Design review of a minibinder against a Bacteroidota branched-chain-amino-acid transaminase

Target transaminase sequence: MMTTTLFDIRPVNHSRRTDVDLDNLKFGSVFSDHQFRMDFENGQWNTGVIEPFGNMSLSPAAMSLHYGQAIFEGMKAFRQEDGSVALFRPQANITRLNVSADRMCMPAVDEALFLEALSELVQLDAAWVPDGDGASLYIRPFMFSTEVHVGVKPSDEYRFMIFTCPVGPYYKGSVKVKVETEYTRAAPGGTGFAKAAGNYAAALKPTELAKAQGYQQILWTDAVEHKYIEESGTMNAVFVLDGKLVSPALGDTVLNGVTRNSVLTLSRHFGMEVEERRLSVAELKASAESGALTEAFGVGTAATMTPIEAIGFAGGDVSLPPIALWTVMPKLSKALDDIRRGRTEDHFGWRFTL

Starting 80-residue binder sequence: MSNVRELLDKYPEAPPDELRIYIYVFFRRYVRAGLLTPEQRETFERLKRLFARTKTEEGKRAVAELMVDSLEEWVEEARR

Modelled complex:
Amino acid sequence: MMTTTLFDIRPVNHSRRTDVDLDNLKFGSVFSDHQFRMDFENGQWNTGVIEPFGNMSLSPAAMSLHYGQAIFEGMKAFRQEDGSVALFRPQANITRLNVSADRMCMPAVDEALFLEALSELVQLDAAWVPDGDGASLYIRPFMFSTEVHVGVKPSDEYRFMIFTCPVGPYYKGSVKVKVETEYTRAAPGGTGFAKAAGNYAAALKPTELAKAQGYQQILWTDAVEHKYIEESGTMNAVFVLDGKLVSPALGDTVLNGVTRNSVLTLSRHFGMEVEERRLSVAELKASAESGALTEAFGVGTAATMTPIEAIGFAGGDVSLPPIALWTVMPKLSKALDDIRRGRTEDHFGWRFTL
Amino acid sequence: MSNVRELLDKYPEAPPDELRIYIYVFFRRYVRAGLLTPEQRETFERLKRLFARTKTEEGKRAVAELMVDSLEEWVEEARR
């Protein structure tokens, strides 16, 4: 049947929207009225459902609870200057979801179907998209195995879901990062390029140790020699070295960040030299000490950009120049925000207006 | 219906991989609207597979243009 009802839509009887102050939000604890759900069984995806946001029941033997076959994404929608709503780079996120799904032996989600599902969900919950400075609608697509079975194998059953959260400004200020040379985030042949839930759980111990030492985040290094920089906390890392933008090269051990790609694309558009290459701890330290390193920041969906004010090396912390003097990060931050909110022309096809 | 050609004209700097999802959404809309024959739908699915196998940006752009040309022709034909 080629002409069908696209999704089974079950709207809430009473919106919770009027119970929520969009001008006073805590990140990640307020959820919009609806969710999208689509189940995989018998070798195929069933019809998607848009339904009230709510709890689900799982068997204690649901395989994801034991063996961690679970992936996720993070992206945002923005209220536009003209009052409409736009998704930011939804294709990049669904492409990356499917890269993660392949790595974890999970079924792919059709990209155009994803965009249709997300569009319907966000349109239904359009009142939940805040318009305040720094505010956005956070979107969580995710998939997990649901087969009831004890034993390690690829599941035969999965659930794909999307839910959304209105969020206020994600302000954490600047961070001090610890160069990590004992624990590993990712290794060649591992899952570091995938957004697999287990990667994030594995990072908790070293992160808590770094916090106990007075750092806010870890600057991760390679698993083989702990010699080369890879990521900062849960974000990609970007450095301004001798007037050039430098970010660790993509590969098995560096997540292909949508914000990273956006920042590098904008930098090239502005005429900056951009290098995607290995950056050793030794080069980073020498550059920080000499003043060749003028700015450093993490890039990711939640915070967008997080300035790194100091880097903790084995021999002690080295401070970067005062953030008030930085010019590259603020320019990139403004340019990206202006595109996301419809203030400037979108040269790259990044803004999908609903 | 807004035509799919405008995507290529509006975003001349965007890589074809950034634009393909929008082309595919137009395809799905046209299928739901009954504007494409079964043969045309099968042809478009083959173009999607060709796009996926194409390695160069120049080649991908050529396939994307062919996708757009095909959809425009088929929709125009259906509306006569």
């Amino acid at each position: 049947m080629m002409t069908t009802t696209l999704f089974d839509i079950r709207p809430v009887n009473h919106s919770r929207r009027t119970d929520v102050d969009l001008d006073n939000l805590k990140f990640g604890s307020v959820f919009s009225d609806h969710q999208f759900r689509m189940d995989f069984e018998n070798g195929q995806w069933n019809t998607g459902v848009i339904e009230p946001f709510g709890n689900m029941s799982l068997s204690p033997a649901a395989m994801s609870l034991h063996y961690g076959q679970a992936i996720f994404e993070g992206m945002k929608a923005f209220r536009q200057e003209d009052g409409s709503v736009a998704l930011f780079r939804p294709q990049a996120n669904i492409t990356r979801l499917n890269v993660s799904a392949d790595r974890m032996c999970m079924p792919a989600v059709d990209e155009a179907l994803f965009l249709e599902a997300l569009s319907e969900l966000v349109q239904l919950d359009a009142a939940w998209v805040p318009d305040g400075d720094g505010a956005s609608l956070y979107i969580r697509p995710f998939m997990f195995s649901t087969e009831v079975h004890v034993g390690v194998k690829p599941s035969d059953e999965y659930r794909f879901m999307i839910f959304t959260c209105p969020v206020g400004p994600y302000y954490k200020g600047s961070v001090k990062v610890k160069v990590e040379t004992e624990y590993t985030r990712a290794a060649p042949g591992g899952t570091g390029f995938a957004k697999a839930a287990g990667n994030y759980a594995a990072a908790l111990k070293p992160t808590e140790l770094a916090k106990a030492q007075g750092y806010q985040q870890i600057l991760w290094t390679d698993a083989v020699e702990h010699k080369y920089i890879e990521e900062s906390g849960t974000m990609n890392a970007v450095f301004v070295l001798d007037g050039k933008l430098v970010s660790p090269a993509l590969g098995d051990t560096v997540l292909n960040g949508v914000t990273r790609n956006s920042v590098l694309t904008l930098s090239r558009h502005f005429g900056m030299e951009v290098e995607e290459r290995r950056l050793s701890v030794a080069e980073l330290k020498a550059s920080a000490e000499s003043g060749a390193l003028t700015e450093a920041f993490g890039v990711g969906t939640a915070a967008t950009m997080t300035p790194i004010e100091a880097i903790g090396f084995a021999g002690g912390d080295v401070s970067l120049p005062p953030i008030a003097l930085w010019t590259v990060m603020p320019k990139l931050s403004k340019a990206l925000d202006d595109i996301r909110r419809g203030r400037t022309e979108d040269h790259f096809g990044w803004r999908f207006t609903l | 219906m807004s035509n799919v050609r405008e995507l290529l004209d509006k975003y001349p700097e965007a890589p074809p991989d950034e634009l393909r999802i929008y082309i595919y959404v137009f395809f799905r809309r046209y299928v739901r609207a009954g504007l494409l024959t079964p043969e045309q739908r099968e042809t478009f699915e083959r173009l999607k597979r060709l796009f996926a196998r194409t390695k160069t940006e120049e080649g991908k752009r050529a396939v994307a243009e062919l996708m757009v040309d095909s959809l425009e022709e088929w929709v125009e034909e259906a509306r006569r």

The site combined a helical face of the target (Gln91, Thr95, Glu111, Ala112, Leu113, Leu115 and Glu116) with nearby Leu6 and Arg89 and a stretch from Asp346 to Phe352. The binder laid its second helix along that face, while the preceding loop met the target's His347, Phe348 and Gly349. All structures and binding effects here were computed rather than measured, and may be mistaken. Each variant was built on, and compared with, the best design up to that point, called the reference.

The first variant, p.Val31Thr, changed a residue in the binder's second helix that had no steady contact with the target. With this substitution, binding was predicted to improve. Threonine is similar in shape to valine but more polar, and it made no lasting contact either, so the contacts did not explain the gain. Thr31 was carried forward in the new reference.

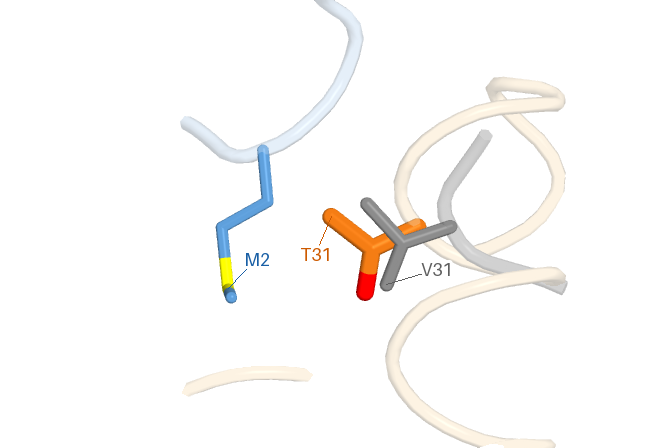
Close-up of p.Val31Thr with target Met2, showing the old side chain in gray, the new one in orange and the target in blue. Only one of the repeated predictions is pictured each time, with dashes for its possible hydrogen bonds; a bond that most other predictions lack is treated as absent in the text.

The variant p.Ile21Arg + p.Arg28Trp altered the same helix twice. Ile21 had packed against the target's Gln91, Glu111 and Leu115, with a backbone hydrogen bond to Gln91. Arg28 had lain across target Ala112, Leu113 and Glu116, forming a salt bridge with the glutamate. Swapping in the pair was expected to leave a far weaker binder, and no reliable pose emerged. Crowding at position 21 or the lost charge pair at 28 could have been responsible.

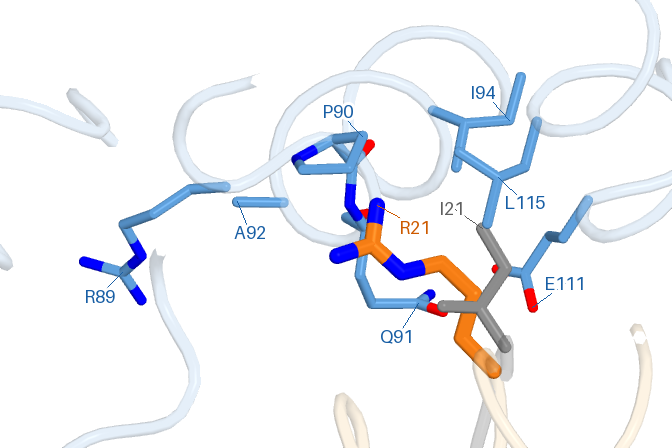
The p.Ile21Arg substitution, laid onto the earlier design's pose, with target Gln91, Glu111 and Leu115.

In p.Leu19Ser + p.Arg28Tyr, Arg28 and its bridge to target Glu116 were replaced along with a helix leucine that had no persistent target contact. Predicted affinity stood far below that of the reference, and the binder could not be placed with confidence. Tyrosine cannot supply a positive charge, but serine is a poor helix former and might have unsettled the binder itself.

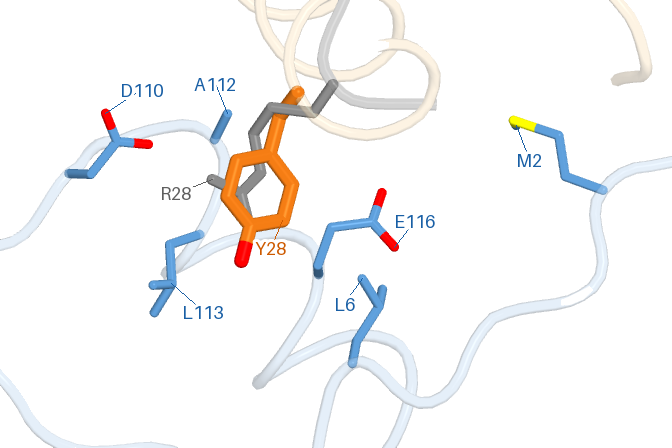
The p.Arg28Tyr substitution with target Ala112, Leu113 and Glu116.

The substitution p.Glu18Trp replaced a helix residue that had formed a salt bridge with the target's Arg89 and rested against Trp350. It seemed from the prediction to leave affinity much lower, with no dependable pose. A bulky, neutral ring probably suited this spot poorly because the target offered a positive charge for an acid to pair with.

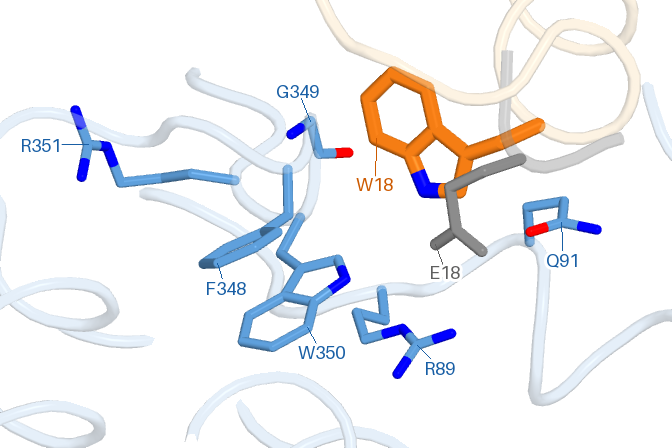
The p.Glu18Trp substitution with target Arg89, Gln91 and Trp350.

The variant p.Ala14Met + p.Arg28Gln changed a loop alanine that had packed against target Phe348, together with the arginine that paired with target Glu116. The modelled interface was much worse than that of the reference, and its geometry was uncertain. Glutamine can donate hydrogen bonds but lacks arginine's charge, and methionine may have needed more room than the loop had. Their effects could not be separated.

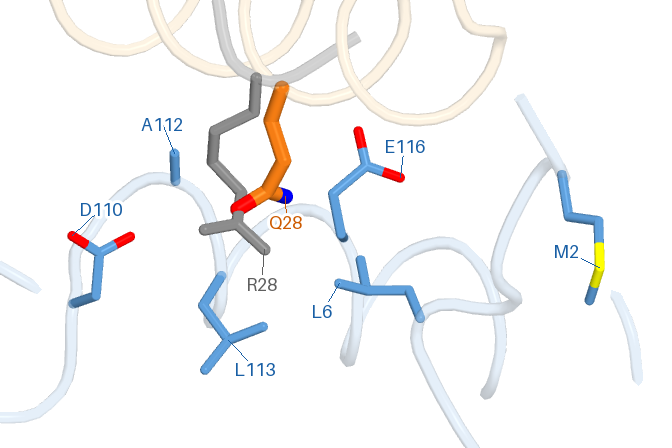
The p.Arg28Gln substitution with target Ala112, Leu113 and Glu116.

Next, p.Ile21Arg was tried alone, at the position lying against the target's Gln91, Glu111 and Leu115. The predicted outcome was a large loss of affinity, again without a trustworthy pose. This substitution was therefore damaging even with Arg28 intact. Although Glu111 might have seemed a natural partner for arginine, the spot probably called for a compact nonpolar side chain.

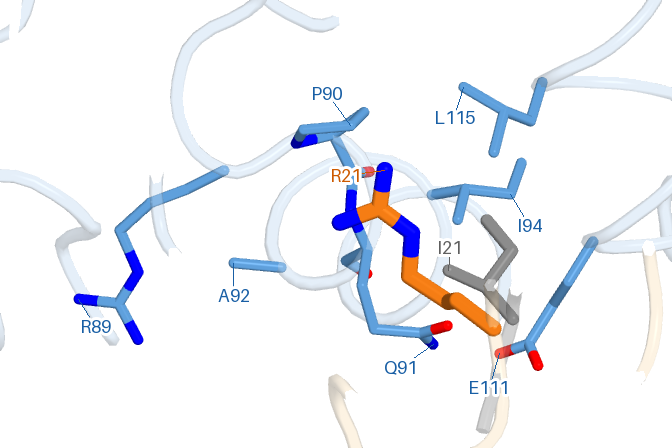
The single substitution p.Ile21Arg, laid onto the earlier design's pose, with target Gln91, Glu111 and Leu115.

Further along the helix, p.Arg32Lys replaced an arginine that had packed against target Leu6 and formed another salt bridge with Glu116. With lysine there, binding was predicted to be severely compromised, and the model settled on no clear pose. Positive charge alone was apparently insufficient. Arginine reaches further, and its flat guanidinium group can engage both oxygens of a carboxylate.

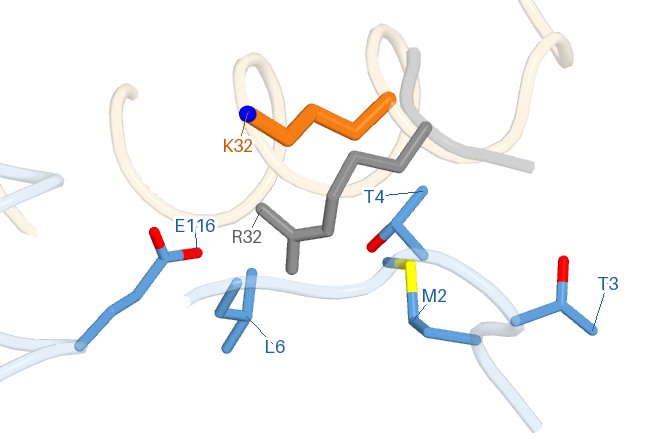
The p.Arg32Lys substitution with target Leu6 and Glu116.

The substitution p.Arg32Gln put a neutral amide in place of the same contacts with target Leu6 and Glu116. Swapping it in was expected to give a much weaker binder, whose placement was unresolved. Together with the lysine result, this suggested that the position depended on arginine's combination of length, shape and charge.

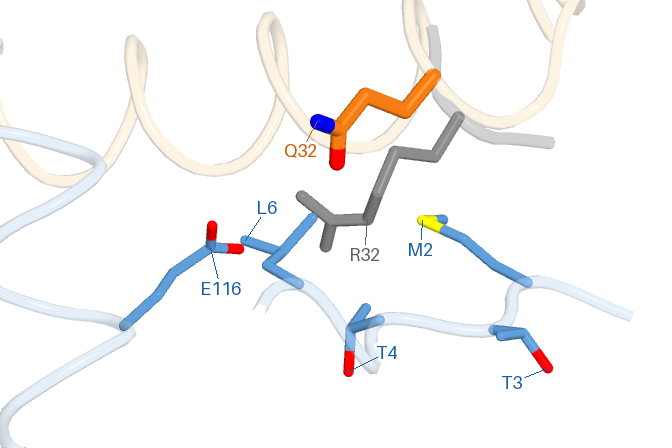
The p.Arg32Gln substitution with target Leu6 and Glu116.

The variant p.Tyr22Glu + p.Arg28Glu introduced two acids into the helix. Tyr22 had packed against the target's Leu115 and Phe352, and Arg28 against Ala112, Leu113 and Glu116. Computed affinity fell far below the reference level, with no credible pose. One acid would have faced nonpolar side chains and the other a like charge on Glu116, so either could have caused the loss.

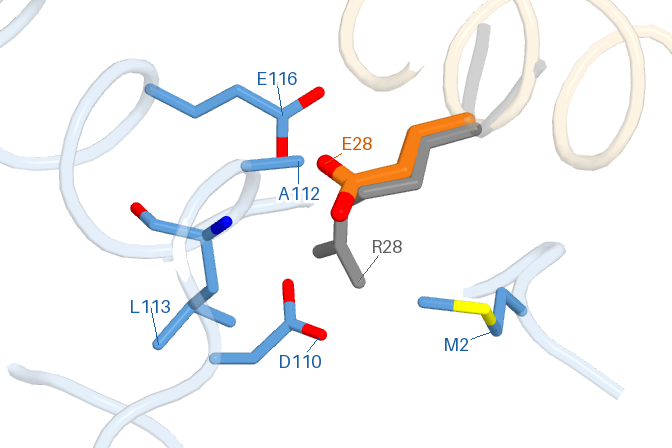
The p.Arg28Glu substitution, laid onto the earlier design's pose, with target Ala112, Leu113 and Glu116.

In p.Tyr22Met + p.Val25Lys, the tyrosine beside target Leu115 and Phe352 was changed along with a valine that had sat against target Ala112, Leu115 and Glu116. The pair appeared to leave predicted affinity much lower, and the new contacts could not be established. Lysine may have brought too much length and charge into a largely nonpolar patch, though methionine's share was unknown.

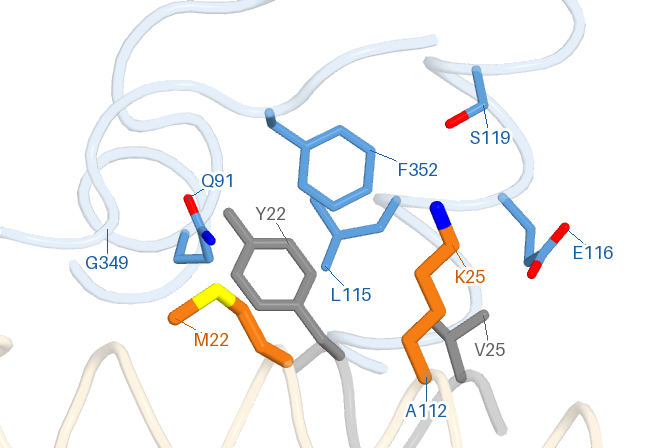
The p.Tyr22Met + p.Val25Lys variant with target Ala112, Leu115, Glu116 and Phe352.

In the binder's loop, p.Tyr11Gln replaced a ring that had rested on the target's Asp346 and Gly349. The modelled interface was worse than that of the reference, though less drastically than in the preceding variant, and the pose was uncertain. Glycine leaves backbone exposed, and a flat ring probably covered it better than a flexible amide could.

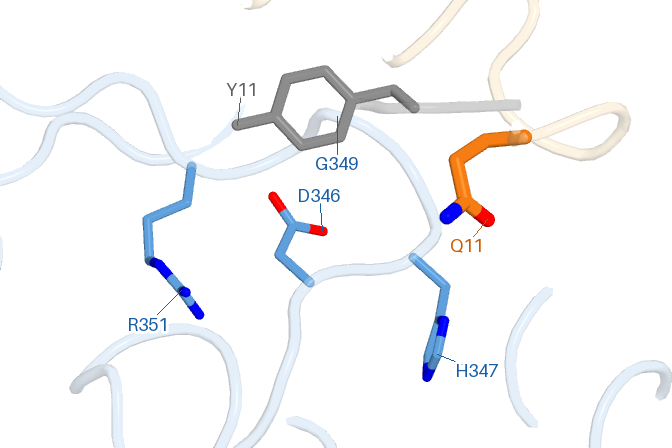
The p.Tyr11Gln substitution, laid onto the earlier design's pose, with target Asp346 and Gly349.

The substitution p.Ile21Leu exchanged the residue against target Gln91, Glu111 and Leu115 for its isomer. The predicted outcome was a loss of affinity, milder than with arginine but still without a well-defined pose. Because size and nonpolar character were preserved, shape was the likely cause. Leucine branches one carbon further from the backbone, which may have put bulk where there was little room.

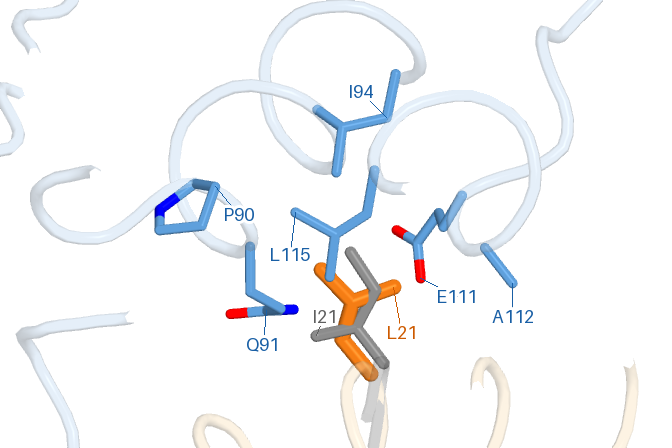
The p.Ile21Leu substitution with target Gln91, Glu111 and Leu115.

The neighbouring substitution p.Arg20Gln removed a salt bridge with the target's Glu111 and packing against Gln91. With this change, binding was predicted to suffer. Gln20 only grazed those two residues, and a new backbone hydrogen bond between binder Asp17 and target Gln91 did not make up the difference. The shorter, neutral side chain probably could not replace the charge pair.

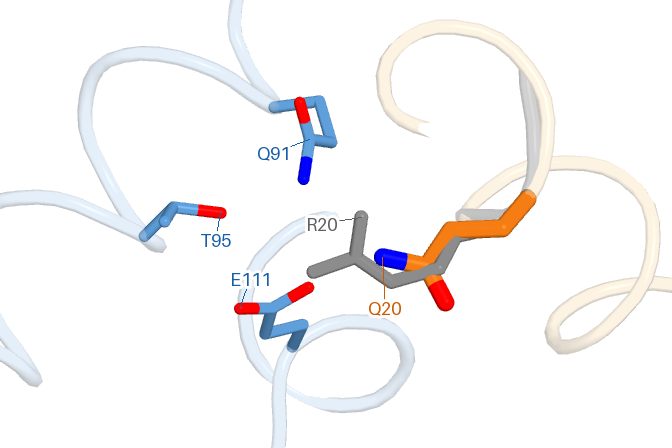
The p.Arg20Gln substitution with target Gln91, Thr95 and Glu111.

The variant p.Glu13Leu changed a loop glutamate that had packed against target His347. Swapping in leucine was expected to make a stronger binder. Leu13 packed against both His347 and Phe348, and its backbone hydrogen-bonded to that of His347. Elsewhere, binder Pro12 met target His347, Glu18 packed against target Gln91, and Tyr22 hydrogen-bonded to the backbone of target Gly349, while Val25 lost touch with target Glu116. A nonpolar side chain probably suited the two rings better and helped seat the loop. Leu13 joined Thr31 in the reference.

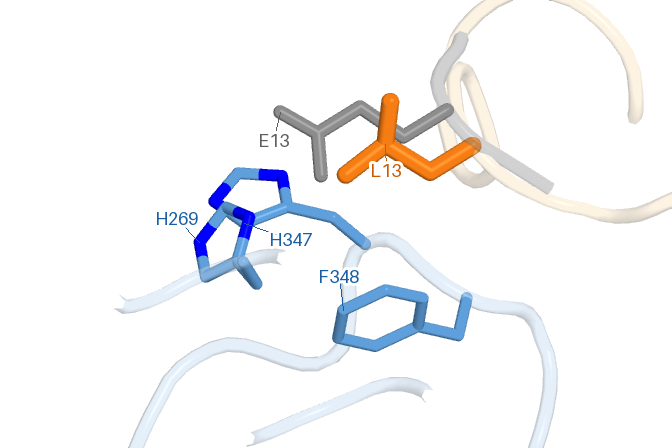
The p.Glu13Leu substitution with target His269, His347 and Phe348.

The variant p.Ile21Val + p.Tyr22Leu shortened two adjacent helix residues. Ile21 had packed against target Gln91, Glu111 and Leu115. Tyr22 had packed against target Gln91 and Phe352, with hydrogen bonds to Gln91 and the Gly349 backbone. Predicted affinity stood far above that of the reference. Val21 kept the same packing partners, as did Leu22 despite losing the tyrosine's hydrogen bonds, and binder Glu18 gained a hydrogen bond to target Gln91. Smaller nonpolar side chains may have let the helix settle more comfortably, with valine retaining isoleucine's branching near the backbone. Neither substitution was tried alone, so the credit belonged to the pair, and both were kept.

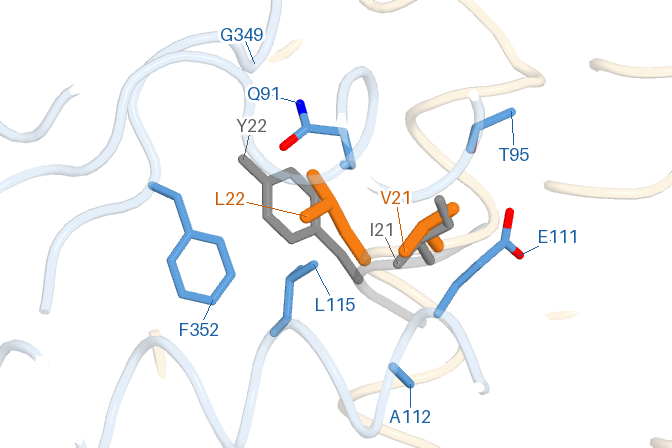
The p.Ile21Val + p.Tyr22Leu variant with target Gln91, Glu111, Leu115, Gly349 and Phe352.

The best design overall was thus p.Glu13Leu + p.Ile21Val + p.Tyr22Leu + p.Val31Thr. It was predicted to bind far better than the starting design, with a confidently modelled interface.

Final binder sequence: MSNVRELLDKYPLAPPDELRVLIYVFFRRYTRAGLLTPEQRETFERLKRLFARTKTEEGKRAVAELMVDSLEEWVEEARR

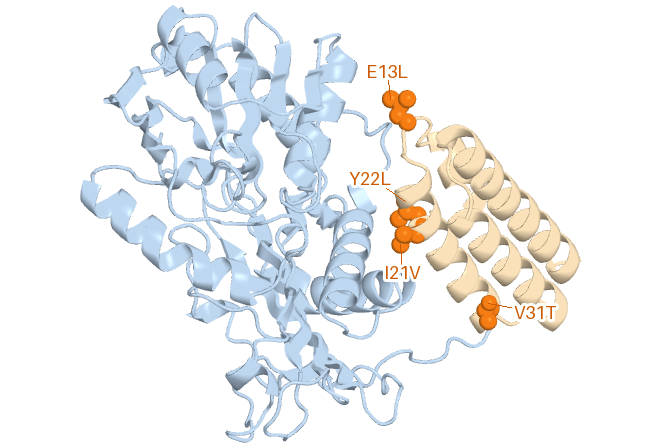
The whole final complex, with the target in pale blue, the binder in pale orange and the side chains that differ from the start as orange spheres.

The predictions favored a helix with a compact nonpolar centre and matched charges on either side. At the centre, binder Val21, Leu22 and Val25 covered the target's Gln91, Ala112, Leu115 and Phe352. Around them, the preferred residues were Glu18 for target Arg89, Arg20 for target Glu111 and Thr95, and Arg28 and Arg32 for target Glu116. In the binder's loop, the predictions favored a ring at 11 over target Gly349 and leucine at 13 against target His347 and Phe348. Thr31 helped for reasons the contacts did not reveal.

They disfavored arginine or leucine at binder position 21, tryptophan at 18, glutamine at 11, 20 or 32, and even the conservative lysine at 32. The case for keeping Ala14, Leu19, Val25 and Arg28 was less direct, since each was changed only alongside another residue, although every such variant was predicted to bind far more weakly.